# Side-chain swaps in a minibinder against a very-short-patch-repair endonuclease

The starting design was a 64-residue minibinder modelled against a very-short-patch-repair endonuclease from Flavobacteriaceae. All structures and binding outcomes here were computed, not measured.

Target sequence: MHGEAKSDKFAFAEYLRKNATPEETKLWEYLKQRPKGYKFRRQHPFNDYILDFYCHRAKLSIEIDGPIHSTQKQYDKDRTSVINEYGISEIRFSNEEIRTNFRKVKETIIATITSITKNHSL

Starting binder sequence: QKLSKKERRELEKKRRRRFLLQILRKFRKKFSKLPDKNLTDPDSPAYKIRKMQQDIQEALAAIN

The predicted pose of the binder on its target:
């Protein structure tokens, strides 16, 4: 299926876009409309990672969390630390929040974007 | 601040392992509840996903 190690990241990103979950699809249908004029990309390759949703203008990454195994907790902390070093903010939602409380999900995204852009003063 | 050849190899192993674990995490997140359907059909999405997970696990095991 996949070729060389360095090209794997882009091949995986394409594969992940083609195989979205219902929750990922629901969030993408909102984000692709560019809420408040902010453009998001999905399954965005970044460094050693693929970000679920990323808005470069706001430097905001949005992740949909699935069930977490103990071997993944340290990975998540390391990942967050790396993207924070590049000035990228991260917010996370569970599948359940996407399914059952999407109005709050949208409100949180807008509030986060607003907070980030207010803090762009020098 | 230059890394030695040995240090660069260990860093590359760390980054490769980190990347593969992330991909497994995303696959488990997407497909942890897939029913055991169409796992014998090589052209089905479920078969391809299972095979890809196996390949990634094998690649992780190959990193010392």
């Amino acid at each position: 299926m996949h070729g060389e190690a360095k090209s794997d990241k882009f091949a995986f990103a394409e594969y992940l876009r083609k195989n979205a979950t219902p929750e990922e699809t629901k969030l993408w249908e909102y984000l692709k409309q560019r809420p408040k004029g902010y453009k998001f990309r999905r399954q965005h390759p970044f460094n050693d990672y693929i970000l679920d949703f990323y808005c470069h203008r706001a430097k905001l990454s949005i992740e949909i969390d699935g069930p977490i195994h103990s071997t993944q907790k340290q990975y998540d902390k390391d990942r967050t630390s790396v993207i924070n070093e590049y000035g990228i903010s991260e917010i996370r939602f569970s599948n359940e929040e996407i399914r059952t409380n999407f109005r709050k999900v949208k409100e949180t995204i807008i509030a986060t974007i607003t907070s980030i852009t207010k803090n762009h003063s020098l | 601040q230059k890394l030695s050849k040995k240090e660069r190899r260990e860093l590359e192993k760390k980054r490769r392992r980190r990347f593969l674990l992330q991909i497994l995490r995303k696959f488990r997140k997407k497909f942890s509840k897939l029913p055991d359907k169409n796992l014998t059909d090589p052209d089905s999405p479920a078969y391809k996903i299972r095979k890809m997970q196996q390949d990634i696990q094998e690649a992780l095991a190959a990193i010392n």

The binder's first helix made most of the interface. R15 and R18 paired with target D48, F19, I23 and F27 lay around target F12 and Y15, and Q22 hydrogen-bonded to the target backbone. R25, K26, K29 and K30 formed salt bridges with acidic target residues. From the second helix, M52 and I56 reached target F12.

Each variant was made from the parent, the best design at that point. Residues belong to the binder unless marked as the target's.

## Q to N at position 22, K to L at position 30, K to Y at position 48

Following these swaps, the predicted complex was less stable, and the parent was kept. Q22 had bonded to the backbone of target D48 and I50, K30 had paired with target E24, and K48, in the second helix, had grazed target Y15. The variant could not be placed reliably, so its new contacts were unknown and no one swap could be blamed.

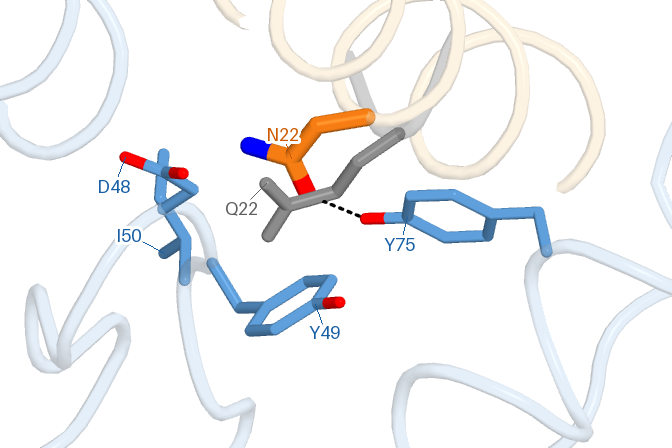
Q to N at position 22, with the old side chain in gray, the new one in orange, and target D48, Y49, I50 and Y75 in blue. Dashes in these pictures mark polar contacts in a single prediction; the text counts only contacts that most of the models share.

## R to Y at position 18

In the model, this swap appeared to leave the binder worse at binding, and it was dropped. R18 had formed a salt bridge with target D48 and rested against target Y49. No dependable pose emerged for Y18, but losing the charge pair is a plausible cause.

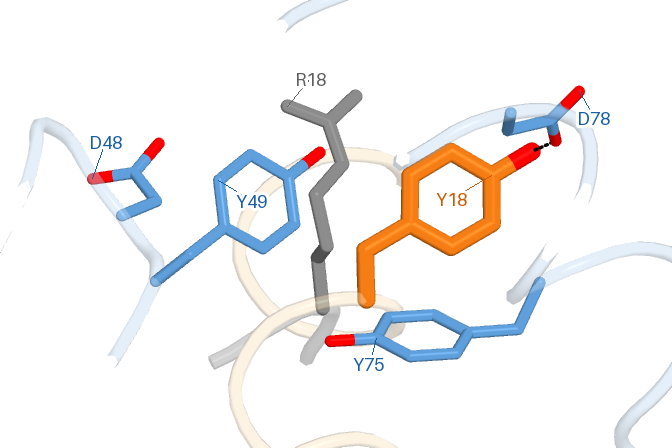
R to Y at position 18, with target D48, Y49, Y75 and D78.

## L to N at position 21, Q to E at position 22

Per the model, this pair probably enhanced recognition of the target, and the variant became the parent. L21 had lacked a steady partner, whereas N21 hydrogen-bonded to target Q72 and lay against target Y75. E22 kept glutamine's bond to the backbone of target I50, lost the one to target D48, and added hydrogen bonds to target Y75 and a salt bridge with target R79. A carboxylate plausibly suits that arginine, though neither swap was tried alone.

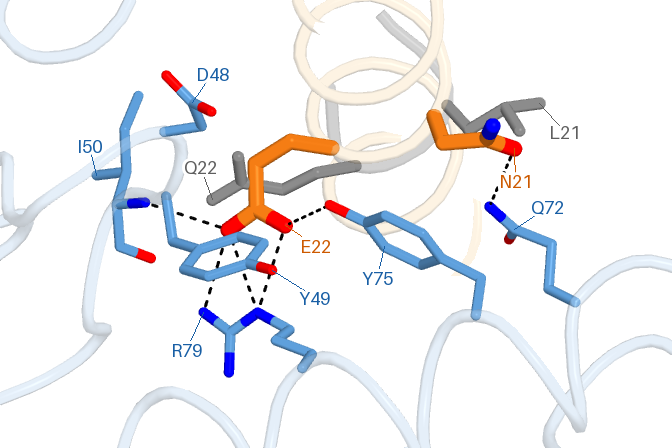
L to N at position 21 and Q to E at position 22, with target I50, Q72, Y75 and R79.

## F to W at position 19, K to G at position 26, K to S at position 30

Relative to the parent, these swaps were predicted to disfavor complex formation, and none was kept. W19 gained packing against target F12 and I50, but G26 and S30 hardly reached the target. The lysines' salt bridges with target D52 and E24 disappeared, as did the hydrogen bonds from K26 to target Q43 and I50. Removing the well-connected K26 is a likely cause, but was not isolated.

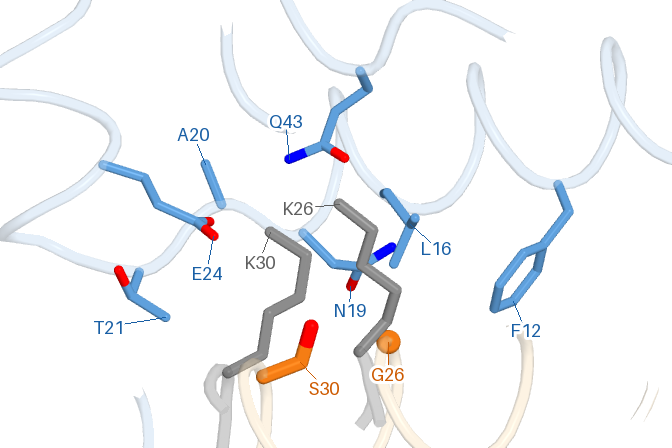
K to G at position 26 and K to S at position 30, with target F12, L16, E24 and Q43.

## R to K at position 16, L to I at position 20, F to I at position 31

With these first-helix swaps, the modelled complex was less stable, so the parent stood. R16 had only brushed target M1, and F31 target Y15. Neither L20 nor any of the new side chains held a steady contact, so the contacts did not explain the loss.

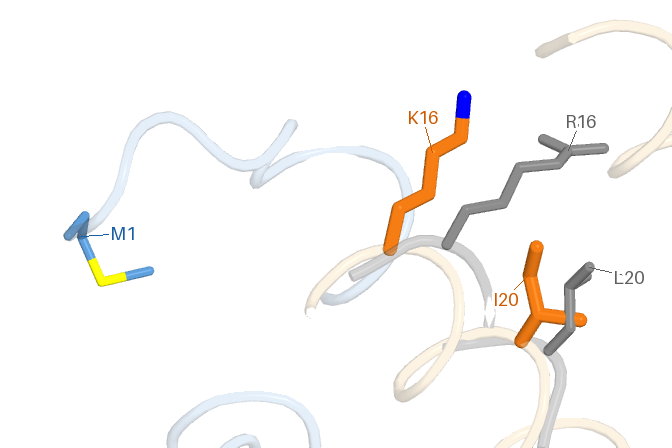
R to K at position 16 and L to I at position 20, with target M1.

## K to W at position 30

In the model, this swap seemed to leave binding no better or worse, and it was not adopted. K30 had packed against target L16 and T21, bonded to the backbone of target N19 and paired with target E24. W30 merely leaned on target N19, suggesting that the lysine's polar contacts brought little net benefit.

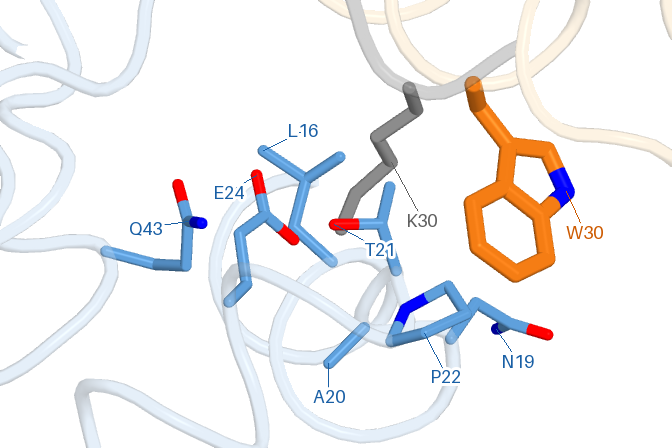
K to W at position 30, with target L16, N19, T21 and E24.

## E to M at position 22, K to H at position 30

According to the model, these swaps probably left recognition intact, and the parent remained. M22 traded glutamate's polar contacts for packing against target K9, Y49, I50 and Y75. H30 kept most of the lysine's contacts, with a hydrogen bond to target E24 replacing the salt bridge. Flexible methionine may have recovered through packing what it lost in bonding, although the two swaps could also have offset each other.

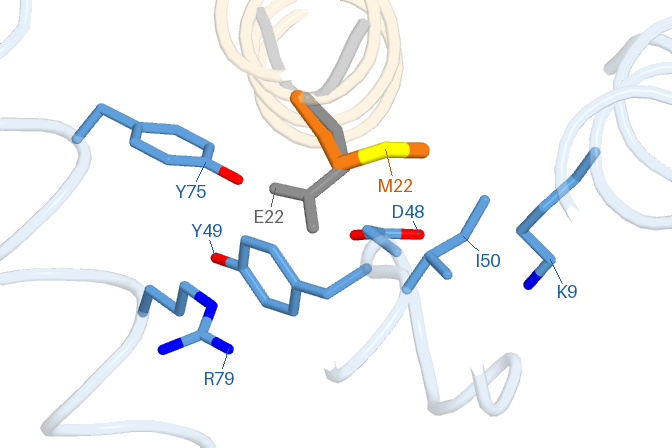
E to M at position 22, with target K9, Y49, I50, Y75 and R79.

## R to Y at position 28

Compared with the parent, this swap seemed to leave predicted complex formation unaffected, and it was set aside. R28, in the first helix, had touched target H69 and hydrogen-bonded to target Q72. Y28 packed against both, apparently an even exchange.

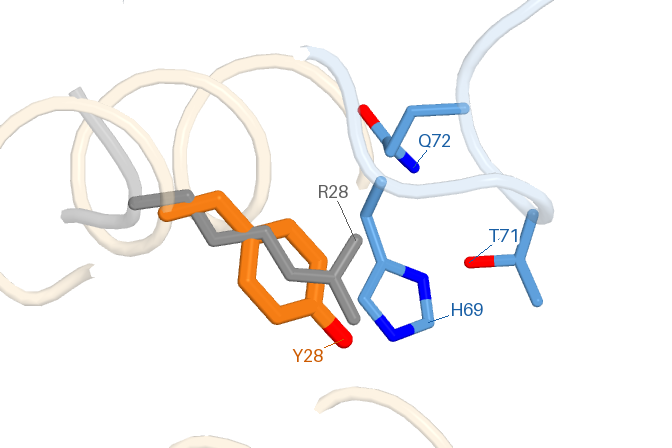
R to Y at position 28, with target H69, T71 and Q72.

## K to V at position 30

With this swap, the binder was predicted to bind more tightly, and the variant became the parent. V30 gave up the salt bridge with target E24 and only skimmed target Y15, L16 and N19, while K33 gained contact with target T21. A compact nonpolar group may avoid the cost of stripping water from a charge here, but the contacts alone did not account for the gain.

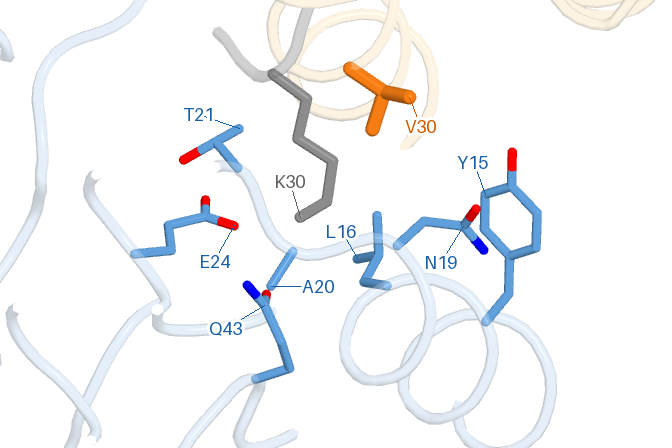
K to V at position 30, with target Y15, L16, N19 and E24.

## R to Y at position 25

After this swap, the computed complex was less stable, and R25 stayed. The arginine had paired with target E63 despite lying near target R79 and R92. Y25 hydrogen-bonded to target D76 and R92 and packed against target Y75, but the pose shifted, and R15 and R18 lost packing. The new contacts apparently did not repay the lost salt bridge and the displacement.

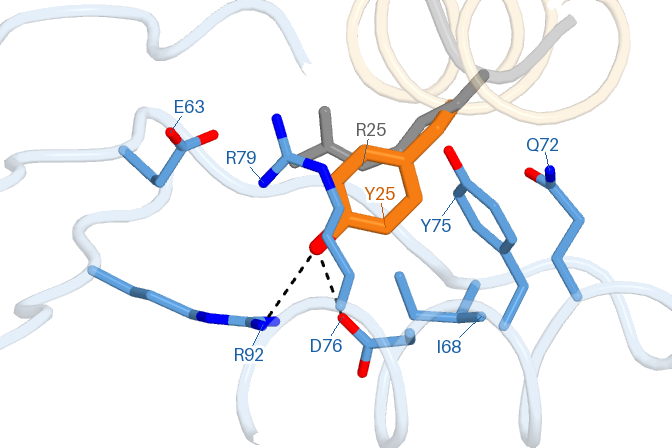
R to Y at position 25, with target E63, Y75, D76, R79 and R92.

## K to H at position 29

In the model, this swap left the binder far worse at binding, and it was discarded. K29 had bridged target D52 and E63 and hydrogen-bonded to the backbone of target I64. H29 retained only the packing against target G66. Shorter and mostly uncharged, histidine probably could not satisfy this acidic site.

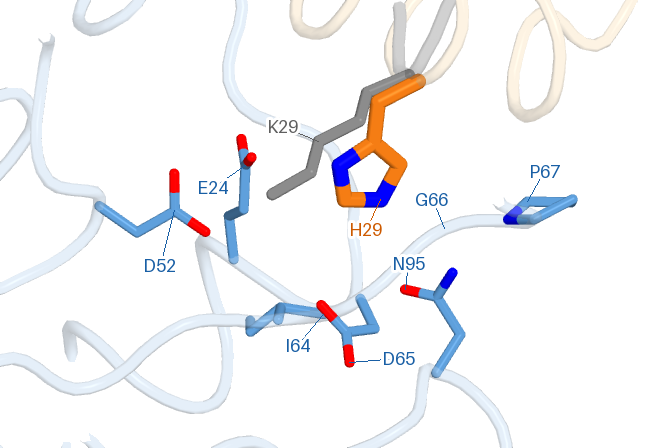
K to H at position 29, with target D52, I64 and G66.

## F to L at position 27

Per the model, this swap probably improved recognition, and it was carried forward. Both side chains packed against target F12. Elsewhere, N21 lost its bonds to target Q72, and R18 its contact with target Y49. The smaller leucine may have fitted more easily, but the contacts offered no clear explanation.

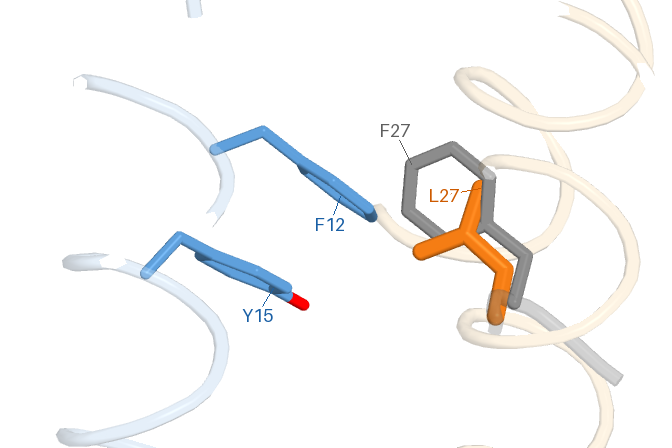
F to L at position 27, with target F12 and Y15.

## E to L at position 22, M to W at position 52

Relative to the parent, this pair was predicted to disfavor complex formation strongly, and it was dropped. L22 packed against target K9, Y49 and I50 but lost glutamate's bonds to target I50, Y75 and R79. In the second helix, W52 lay against target F12 and Y15, where M52 had made only glancing contact. Either the lost polar network or the added bulk could have been responsible.

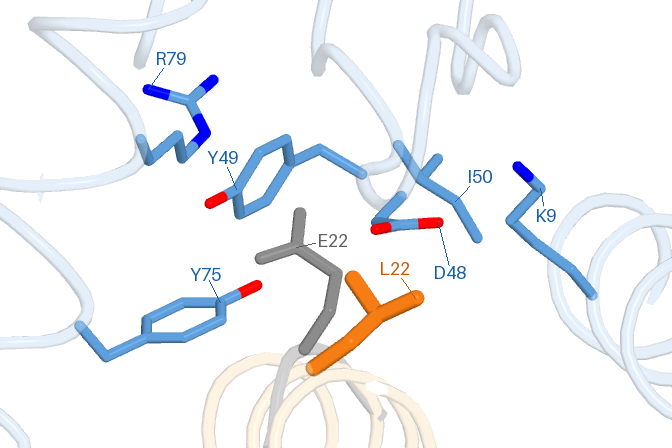
E to L at position 22, with target K9, Y49, I50, Y75 and R79.

## I to M at position 23, R to E at position 28, V to I at position 30

Carrying these swaps, the binder was expected to bind more tightly, and it became the parent. M23 met target F12, as I23 had. E28 lost the arginine's contact with target Q72 and grazed target P67, while I30, like valine, touched the target only lightly. L27 gained packing against target Y15. A better nonpolar fit is one possible reading, with no single swap earning the credit.

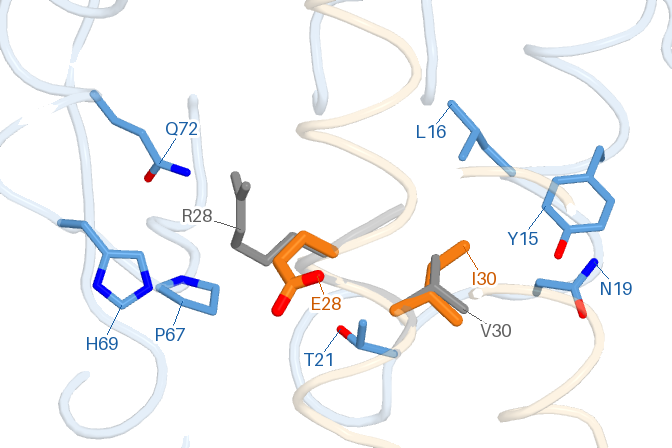
V to I at position 30 and R to E at position 28, with target Y15, L16, N19, P67 and Q72.

## E to L at position 22, K to R at position 26, S to E at position 32

Following these swaps, the predicted complex was far less stable, and the parent was retained. E22 had paired with target R79, K26 had paired with target D52, and S32 had rested on target P67. The variant had no reliable pose. Leucine cannot form glutamate's side-chain bonds, and arginine's broader tip may not fit the lysine's site, but their effects could not be separated.

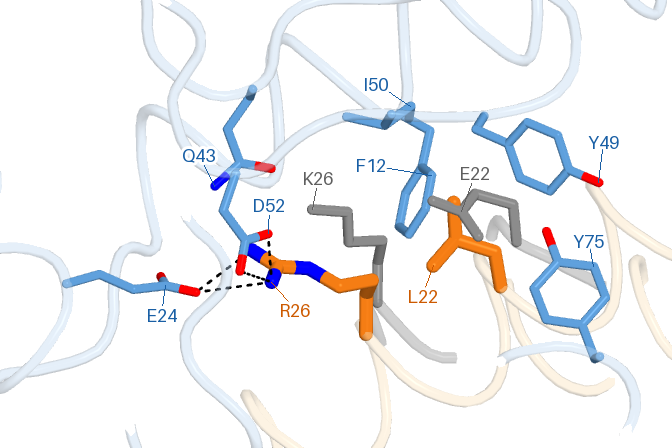
K to R at position 26 and E to L at position 22, with target F12, Q43, I50, D52 and Y75.

## S to E at position 32

In the model, this swap alone appeared to make binding neither better nor worse, and S32 stayed. Both residues rested on target P67 from late in the first helix. The preceding loss therefore probably arose at position 22, position 26 or both.

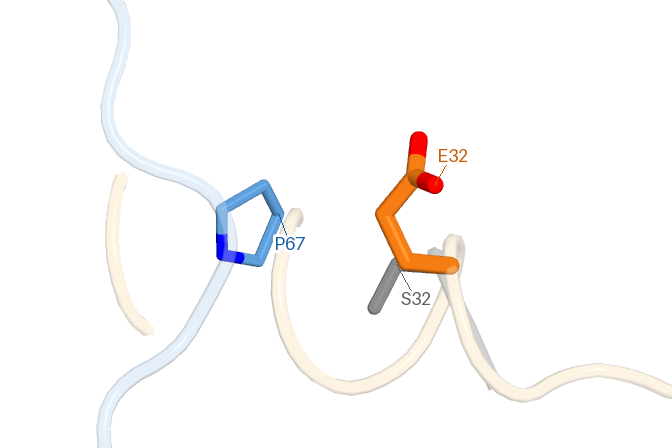
S to E at position 32, with target P67.

## E to F at position 22

According to the model, this swap probably impaired recognition severely, and it was rejected. F22 packed against target F12, Y49, I50 and Y75, but glutamate's hydrogen bonds and its salt bridge with target R79 vanished. R25 also lost its pairing with target E63. Since methionine had been tolerated in one variant, the rigid ring's bulk may have mattered along with the lost charge.

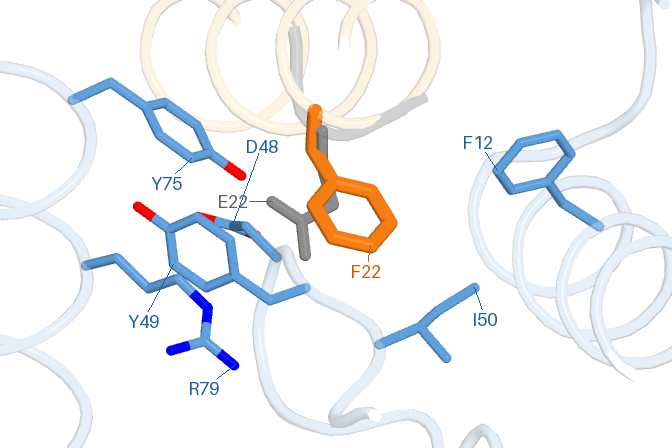
E to F at position 22, with target F12, Y49, I50, Y75 and R79.

## K to S at position 33, D to N at position 43

Against the parent, these swaps seemed to leave modelled complex formation unaffected, and neither was kept. In the first helix, S33 still touched target T21 but lost the lysine's contact with target P22 and its salt bridge with target E23. Position 43, in a loop, had no steady target partner before or after.

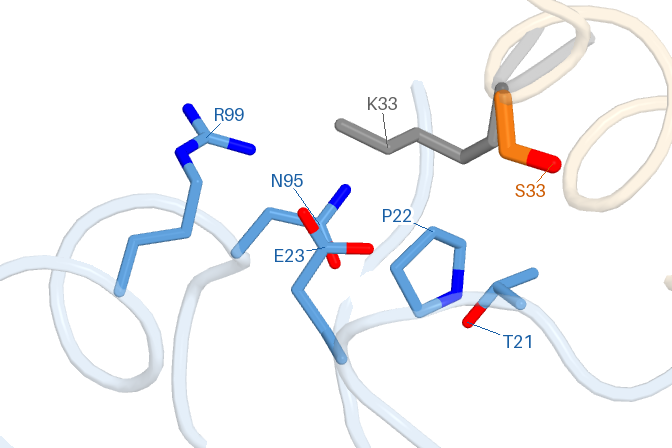
K to S at position 33, with target T21, P22, E23 and R99.

## K to S at position 33

With this swap alone, the binder was predicted to bind much like the parent, which remained in place. S33 again kept only the contact with target T21. K33 had been close to both target E23 and target R99, so losing an attraction may have been balanced by relieving a repulsion.

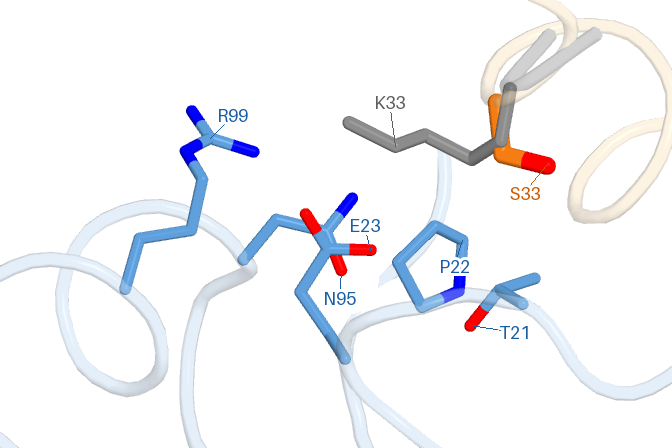
K to S at position 33, with target T21, P22, E23, N95 and R99.

## The final design

The best design was the variant that introduced M23, E28 and I30, having inherited N21, E22 and L27. It was predicted to bind far better than the start, and its interface was modelled with confidence.

Final binder sequence: QKLSKKERRELEKKRRRRFLNEMLRKLEKIFSKLPDKNLTDPDSPAYKIRKMQQDIQEALAAIN

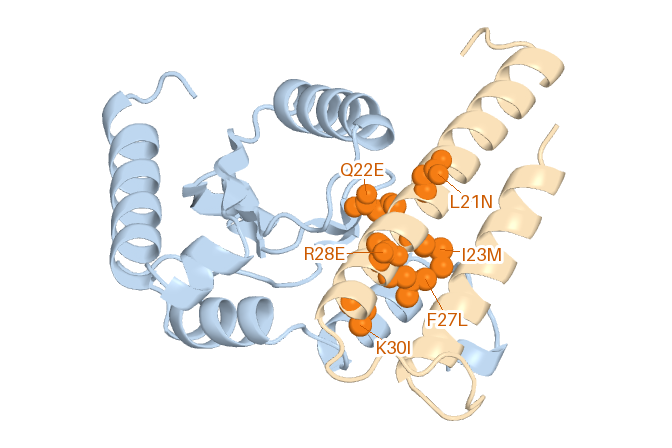
The whole final complex, with the target in pale blue, the binder in pale orange, and side chains that differ from the start as orange spheres.

## What the target wants from a binder

The predictions favored a helix with a precisely matched polar center. E22 engaged target R79, Y75 and the backbone of target I50, while lysines at positions 26 and 29 shared target D52 and bonded to the target backbone. Arginines at positions 18 and 25, paired with target D48 and E63 respectively, were each preferred to tyrosine.

Around that center, the favored designs had moderately sized nonpolar side chains: leucine at position 27 against target F12 and Y15, and valine or isoleucine at position 30. N21 beside target Y75, M23 against target F12, and E28 were favored only as parts of combined swaps. Positions 28, 32 and 33 tolerated the single swaps tried.

The predictions weighed most heavily against histidine at position 29, phenylalanine at position 22, and combinations containing L22. Both variants that replaced K26 also fared worse, though each carried other swaps. Added aromatic packing was no dependable substitute for a well-placed charge at the center of this interface.